Shaping a minibinder against a DUF6916 domain-containing protein

The starting design is a helical minibinder of 84 residues with no settled position on its target, a DUF6916 domain-containing protein from the Rhizobium/Agrobacterium group. All structures and outcomes here are computed predictions, plausible but never measured.

Target sequence: MIGLILDAAKFTPYIGDDFTLTAQETVINAVLAKVVEYPASTAPGAARTAFSLFLCVQHNAFPDIQSGDYAIEHRSLDKIGLAYIERILSPQPDVIRLEVAFN

Starting binder: SFFGDDDDYTTAEGQRRWNAARREFRRLVRRIAERRDEIGYDEAFLLVREEFLEILREEMGFSMRDINELRPMMEEDHEEIFSA

Backbone model:
Amino acid sequence: MIGLILDAAKFTPYIGDDFTLTAQETVINAVLAKVVEYPASTAPGAARTAFSLFLCVQHNAFPDIQSGDYAIEHRSLDKIGLAYIERILSPQPDVIRLEVAFN
Amino acid sequence: SFFGDDDDYTTAEGQRRWNAARREFRRLVRRIAERRDEIGYDEAFLLVREEFLEILREEMGFSMRDINELRPMMEEDHEEIFSA
């Protein structure tokens, strides 16, 4: 049986902290801005409520961030593993917004 | 491929189908939301709904029962993305 299931509550204490996103040779530091749960989007019988992490990166640091698979790490959490990270619309031109959805 | 007799979302197969549908829905909504200043909220919502229902029925083989079960997810994710 796999170990602990990561749910939204595991990330909430780290809102405001830096998370490390790694893809191939690229290392990106992103700040966890928000954790949102989606009860209506949770599949019947799912082990946890669906949720998203919203991460922010300064545009001038990594202007060409692409959506894709990244290893996500935080010093206080066990290795979270690979997750698909989507670059989403940002209303602030100097900030890049990223979303990581967990089902 | 998806079949009507395998539409139980409490199984591992059902979970995968649900999660795949949600992933495609959010991707579609974000693509259309990039044009929200051009299209307006109500028209964009209808466009998203029409295109997603076509994908579910024609590409993913979802039944009308499946689509009804997905409706709350569609409403939640659409409103969240367009309100951001």
């Amino acid at each position: 049986m796999i170990g602990l299931i990561l749910d939204a509550a595991k990330f909430t204490p780290y809102i405001g902290d830096d998370f490390t996103l790694t893809a191939q040779e690229t290392v990106i530091n992103a700040v966890l801005a928000k954790v949102v749960e989606y009860p209506a989007s949770t599949a019947p019988g799912a082990a946890r409520t669906a949720f998203s992490l919203f991460l922010c990166v300064q545009h001038n640091a990594f202007p060409d961030i692409q959506s894709g698979d990244y290893a996500i790490e935080h010093r206080s959490l066990d290795k979270i593993g690979l997750a698909y990270i989507e670059r989403i619309l940002s209303p602030q031109p100097d900030v890049i917004r990223l979303e990581v959805a967990f089902n | 491929s998806f079949f009507g007799d395998d539409d139980d979302y409490t199984t591992a197969e059902g979970q995968r189908r649900w999660n795949a549908a949600r992933r495609e829905f959010r991707r579609l909504v974000r693509r259309i939301a990039e044009r929200r200043d051009e299209i307006g909220y109500d028209e964009a919502f209808l466009l998203v709904r029409e295109e997603f229902l076509e994908i579910l029925r024609e590409e993913m083989g979802f039944s009308m029962r499946d689509i009804n079960e997905l409706r709350p997810m569609m409403e939640e994710d659409h409103e969240e993305i367009f309100s951001a």

Each design makes one swap in the reference, meaning the best binder so far. Residues belong to the binder unless identified as the target's.

Problem 1. Suppose we introduce R22L in helix 1, where the arginine has no reliable partner in the starting design. What happens to binding?

Solution. Predicted binding decreases. The binder remains unsettled, so contacts cannot explain why.

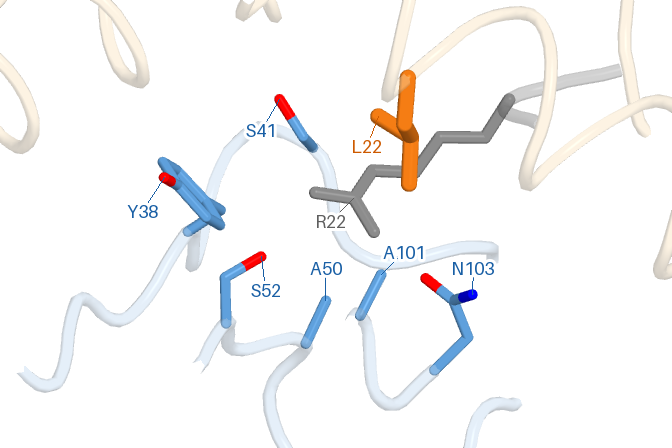
R22L near target Y38, S41 and N103, with the old side chain gray, the new one orange and target residues blue. Each close-up shows one of several predicted models, with close polar atoms joined by dashes; the text follows the consensus of the predictions, so the two can differ.

Problem 2. Q15, also in helix 1, has no assignable contacts either. Does Q15T make this a weaker binder?

Solution. Yes, it is predicted to be weaker. The shorter threonine leaves both the placement and the cause uncertain.

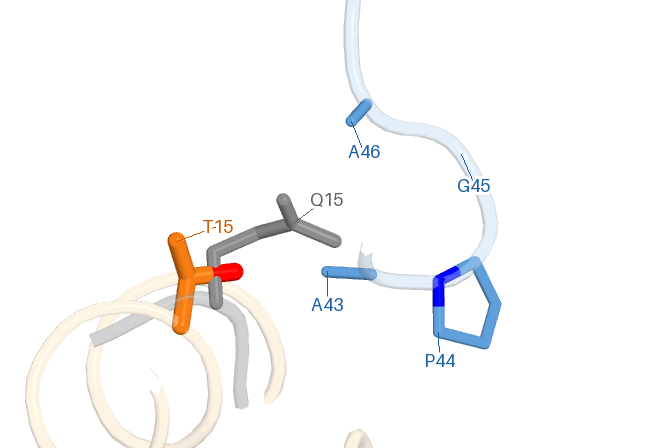
Q15T near target A43, P44 and G45.

Problem 3. E76R reverses a charge in helix 3, at a position whose partners are undefined. Would it be a gain or a loss?

Solution. A predicted loss. No dependable arrangement emerges to account for it.

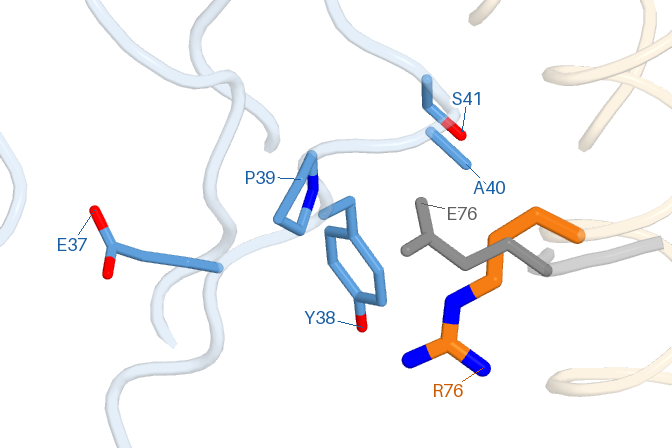
E76R near target Y38, A40 and S41.

Problem 4. M73Y replaces a flexible helix 3 methionine, without clear contacts, with an aromatic residue. Which binds more strongly, variant or reference?

Solution. The reference, as modelled. The variant finds no definite seat, leaving the reason open.

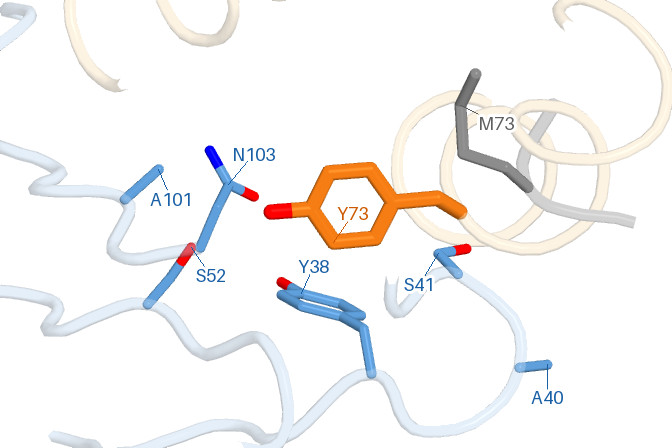
M73Y near target Y38, A40 and S41.

Problem 5. Return to the unplaced glutamine in helix 1 and introduce Q15Y. What happens to binding?

Solution. Computed binding decreases, with docking still uncertain. Neither a smaller nor a larger replacement has helped here, and the start remains the reference.

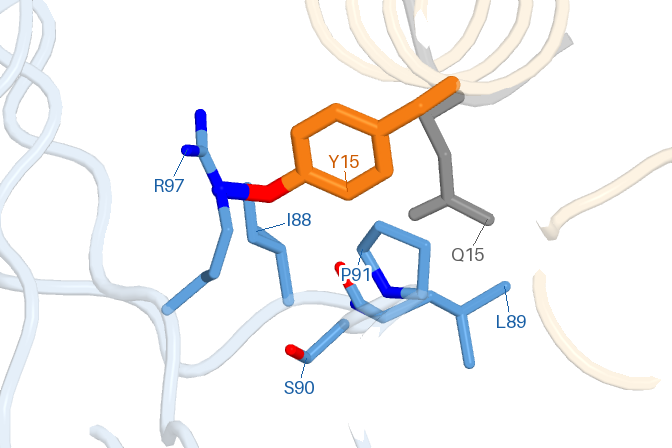
Q15Y near target I88, L89 and P91, with the old binder laid onto the new pose.

Problem 6. E80, late in helix 3, has no established partner. Does E80F weaken the binder?

Solution. No, it is predicted to strengthen it, and this design becomes the reference. The binder now takes a definite position, with F80 against target V36 and Y38. A phenyl ring probably suits these nonpolar surfaces better than a carboxylate, which is costly to bury.

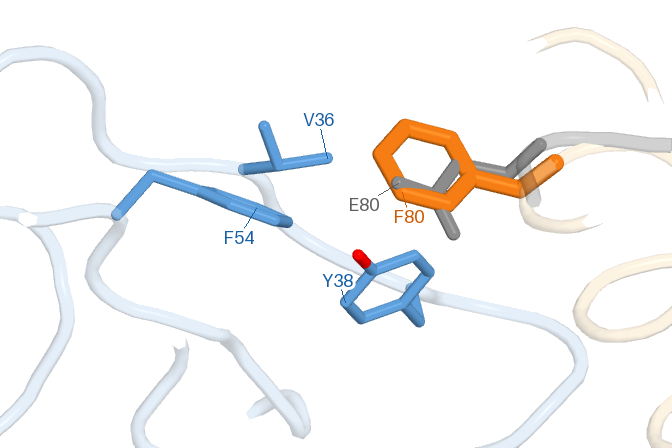
E80F near target V36, Y38 and F54.

Problem 7. R30 in helix 1 forms salt bridges with target E86 and E99 and rests against target I88. Would R30I be a gain or a loss?

Solution. A large predicted loss, and the placement becomes uncertain. Isoleucine could offer nonpolar contact, but it cannot pair with the glutamates, which is the likely cost.

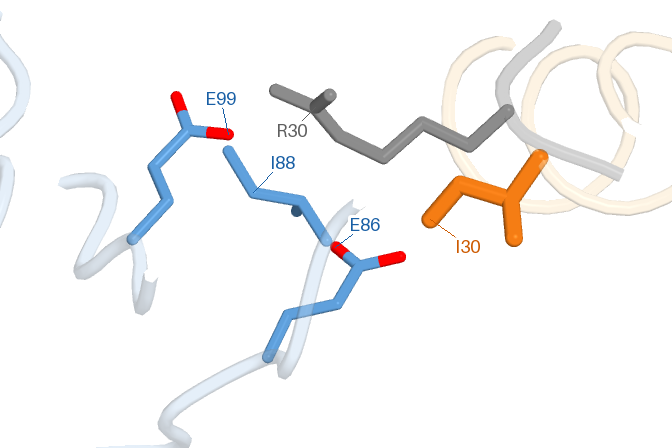
R30I laid onto the earlier pose, near target E86, I88 and E99.

Problem 8. P72 in helix 3 only grazes target A40. Rank P72V against the reference: which binds more strongly?

Solution. The reference, by a wide computed margin. The variant has no clear placement. So light a contact hardly explains this; proline's constrained backbone may help shape the helix.

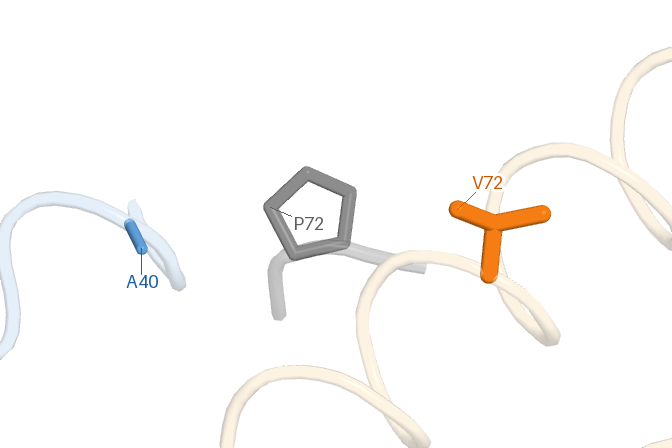
P72V laid onto the earlier pose, near target A40.

Problem 9. N19 in helix 1 lies against the target's last residue, N103. What happens to binding with N19T?

Solution. It is predicted to decrease, and the docking loses definition. Threonine, shorter and branched near the backbone, may not reproduce asparagine's fit.

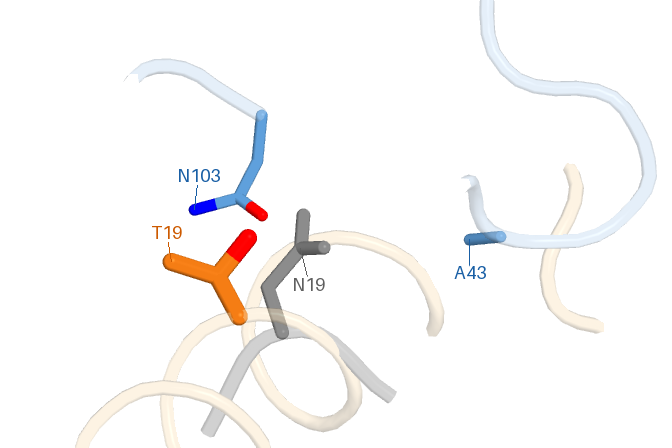
N19T near target A43 and N103.

Problem 10. W18 in helix 1 lies along the target loop from S41 to P44 and hydrogen-bonds to the backbone of target S41. Does W18R weaken the binder?

Solution. Yes, predicted binding is far weaker, with no reliable arrangement. Flexible, charged arginine is probably a poor substitute for a broad ring that both covers the loop and bonds to it.

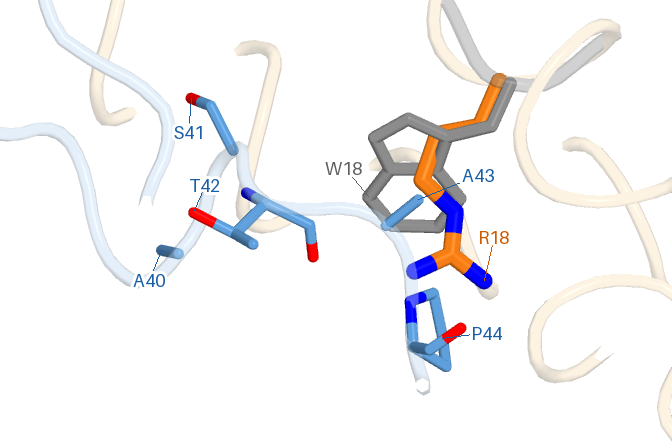
W18R laid onto the earlier pose, near target S41, T42, A43 and P44.

Problem 11. R26 in helix 1 makes a salt bridge with target E99. Would R26Y be a gain or a loss?

Solution. A large computed loss, leaving the binder unsettled. Tyrosine removes the positive charge, probably depriving that glutamate of a useful partner.

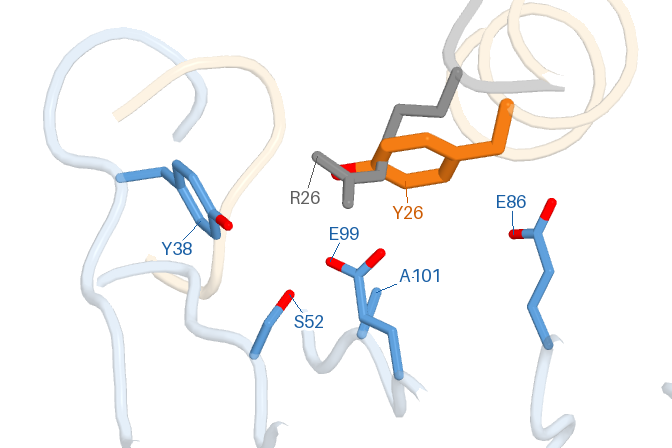
R26Y laid onto the earlier pose, near target Y38, E86 and E99.

Problem 12. H78 in helix 3 makes no lasting contact with the target. Which binds more strongly, H78F or the reference?

Solution. The variant is predicted to be stronger and becomes the reference. F78 has no consistent target partner either. Elsewhere, T10 now meets target G45, while hydrogen bonds disappear between Q15 and the target's P44 backbone, and between the M73 backbone and target S41. The benefit may be indirect, perhaps through packing within the binder.

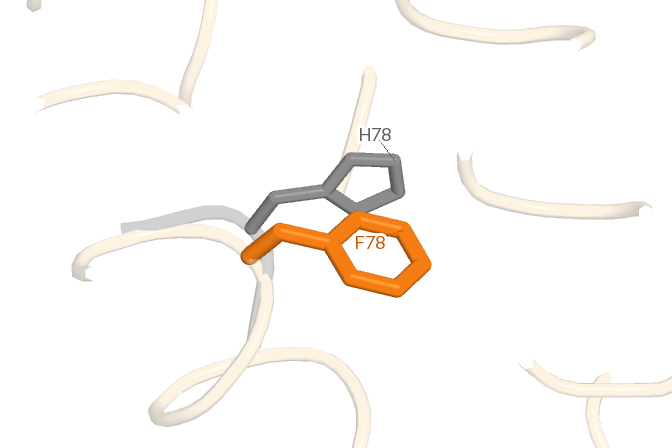
H78F, with no target residue close enough to draw.

Problem 13. Suppose we introduce P72E, where the helix 3 proline still brushes target A40. What happens to binding?

Solution. Modelled binding decreases. Glutamate brushes the same alanine, so contacts offer no explanation. Since valine also lost, proline's backbone geometry may be what matters.

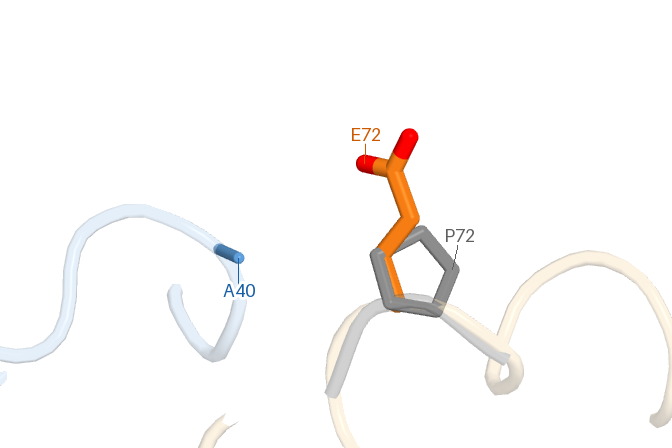
P72E near target A40.

Problem 14. T10, in a binder loop, sits against target G45. Does T10G make this a weaker binder?

Solution. No, a stronger one is predicted, and the swap is carried forward. G10 only skims target P44 and G45. Removing the side chain may let the two loops settle together with less strain.

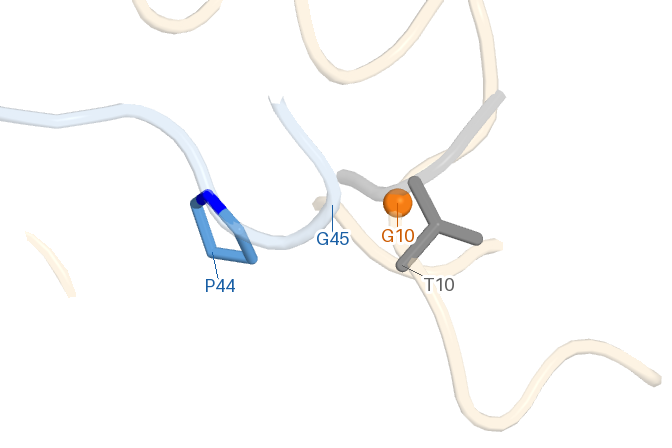
T10G near target P44 and G45.

Problem 15. D6, in the binder's opening loop, has no persistent target contact. Would D6F be a gain or a loss?

Solution. A large predicted loss, with the binder's position now in doubt. Interface contacts do not explain it; the loop may need a small or polar residue here.

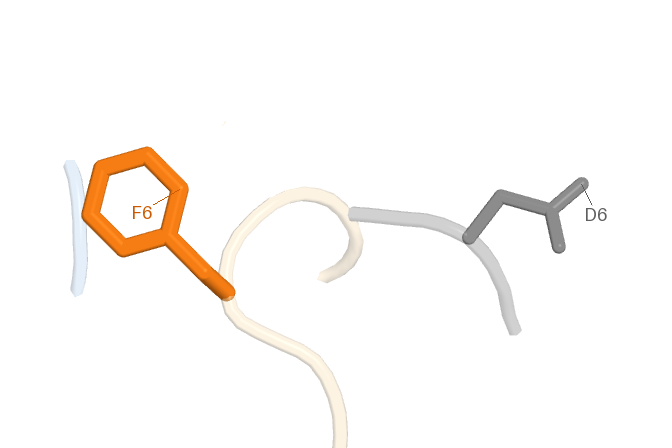
D6F laid onto the earlier pose, with no target residue close enough to draw.

Problem 16. R26K changes the helix 1 arginine paired with target E99. Which binds more strongly, variant or reference?

Solution. The variant, as computed, and it becomes the reference. K26 keeps the salt bridge, and F80 now also reaches target F54. Taken with R26Y, this suggests that positive charge matters, while the slimmer lysine may allow a better overall fit.

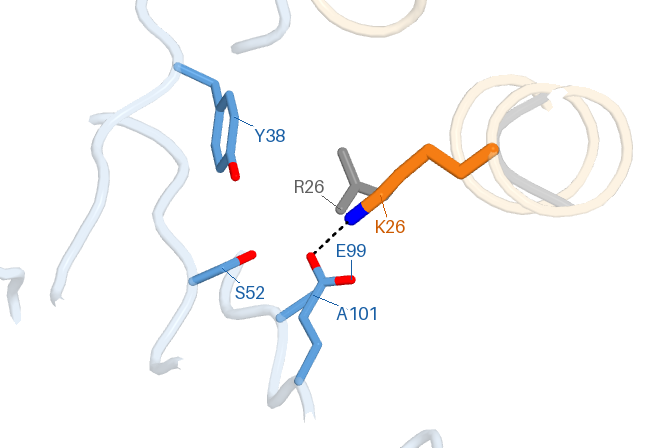
R26K near target Y38, S52 and E99.

Problem 17. E76 in helix 3 rests on target Y38 and A40, and hydrogen-bonds to the backbone of target A40 and S41 and to that serine's side chain. What happens to binding with E76D?

Solution. Predicted binding falls sharply, and no trustworthy placement remains. Aspartate keeps the charge but is one carbon shorter, probably too short for these bonds. Arginine also lost here, though in a binder that was not yet seated.

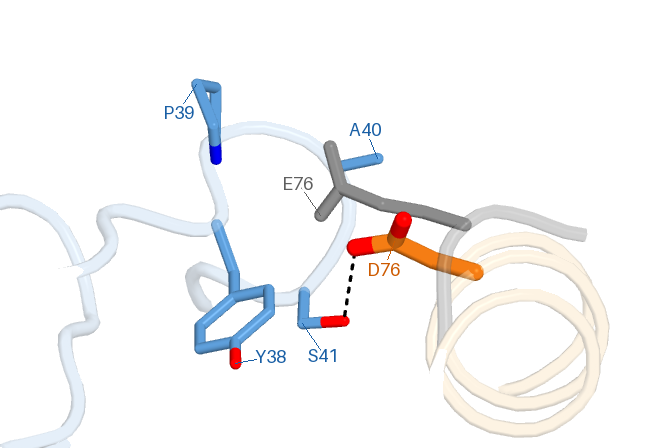
E76D near target Y38, A40 and S41.

The best design overall is that of Problem 16, carrying E80F, H78F, T10G and R26K. It is predicted to bind far better than the start, with a well-defined interface.

Final binder: SFFGDDDDYGTAEGQRRWNAARREFKRLVRRIAERRDEIGYDEAFLLVREEFLEILREEMGFSMRDINELRPMMEEDFEFIFSA

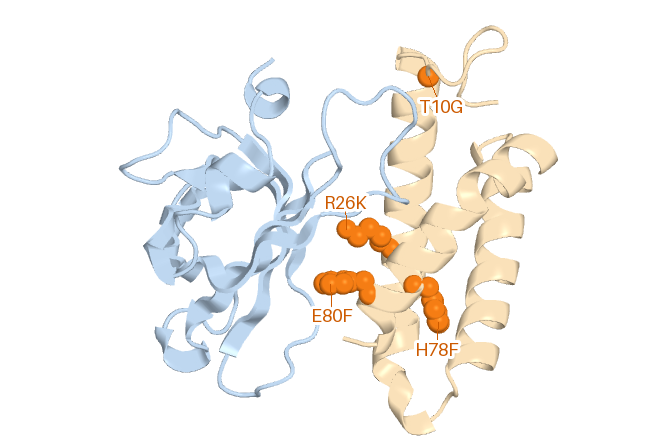
The final complex, with the target pale blue, the binder pale orange and side chains that differ from the start as orange spheres.

The predictions favor positive side chains facing the target's acidic strand residues: K26 for target E99, and R30 for target E86 and E99. They also favor a nonpolar ring at binder position 80, against target V36, Y38 and F54.

Along the target loop from A40 to G45, they favor the broad ring of W18 and the full reach of E76, both bonding to target backbone. F2, F3, Q15, R22, M73 and D77 also line this loop, though none was swapped in a seated binder. Nearby, asparagine is preferred to threonine at binder position 19, against target N103.

Positions with little direct contact count too, with G10, P72, F78 and D6 preferred to the alternatives tried. The predictions argue against removing the positive charges at 26 and 30, shortening E76, trading W18 for arginine, or assuming that a residue is free to change because it scarcely meets the target.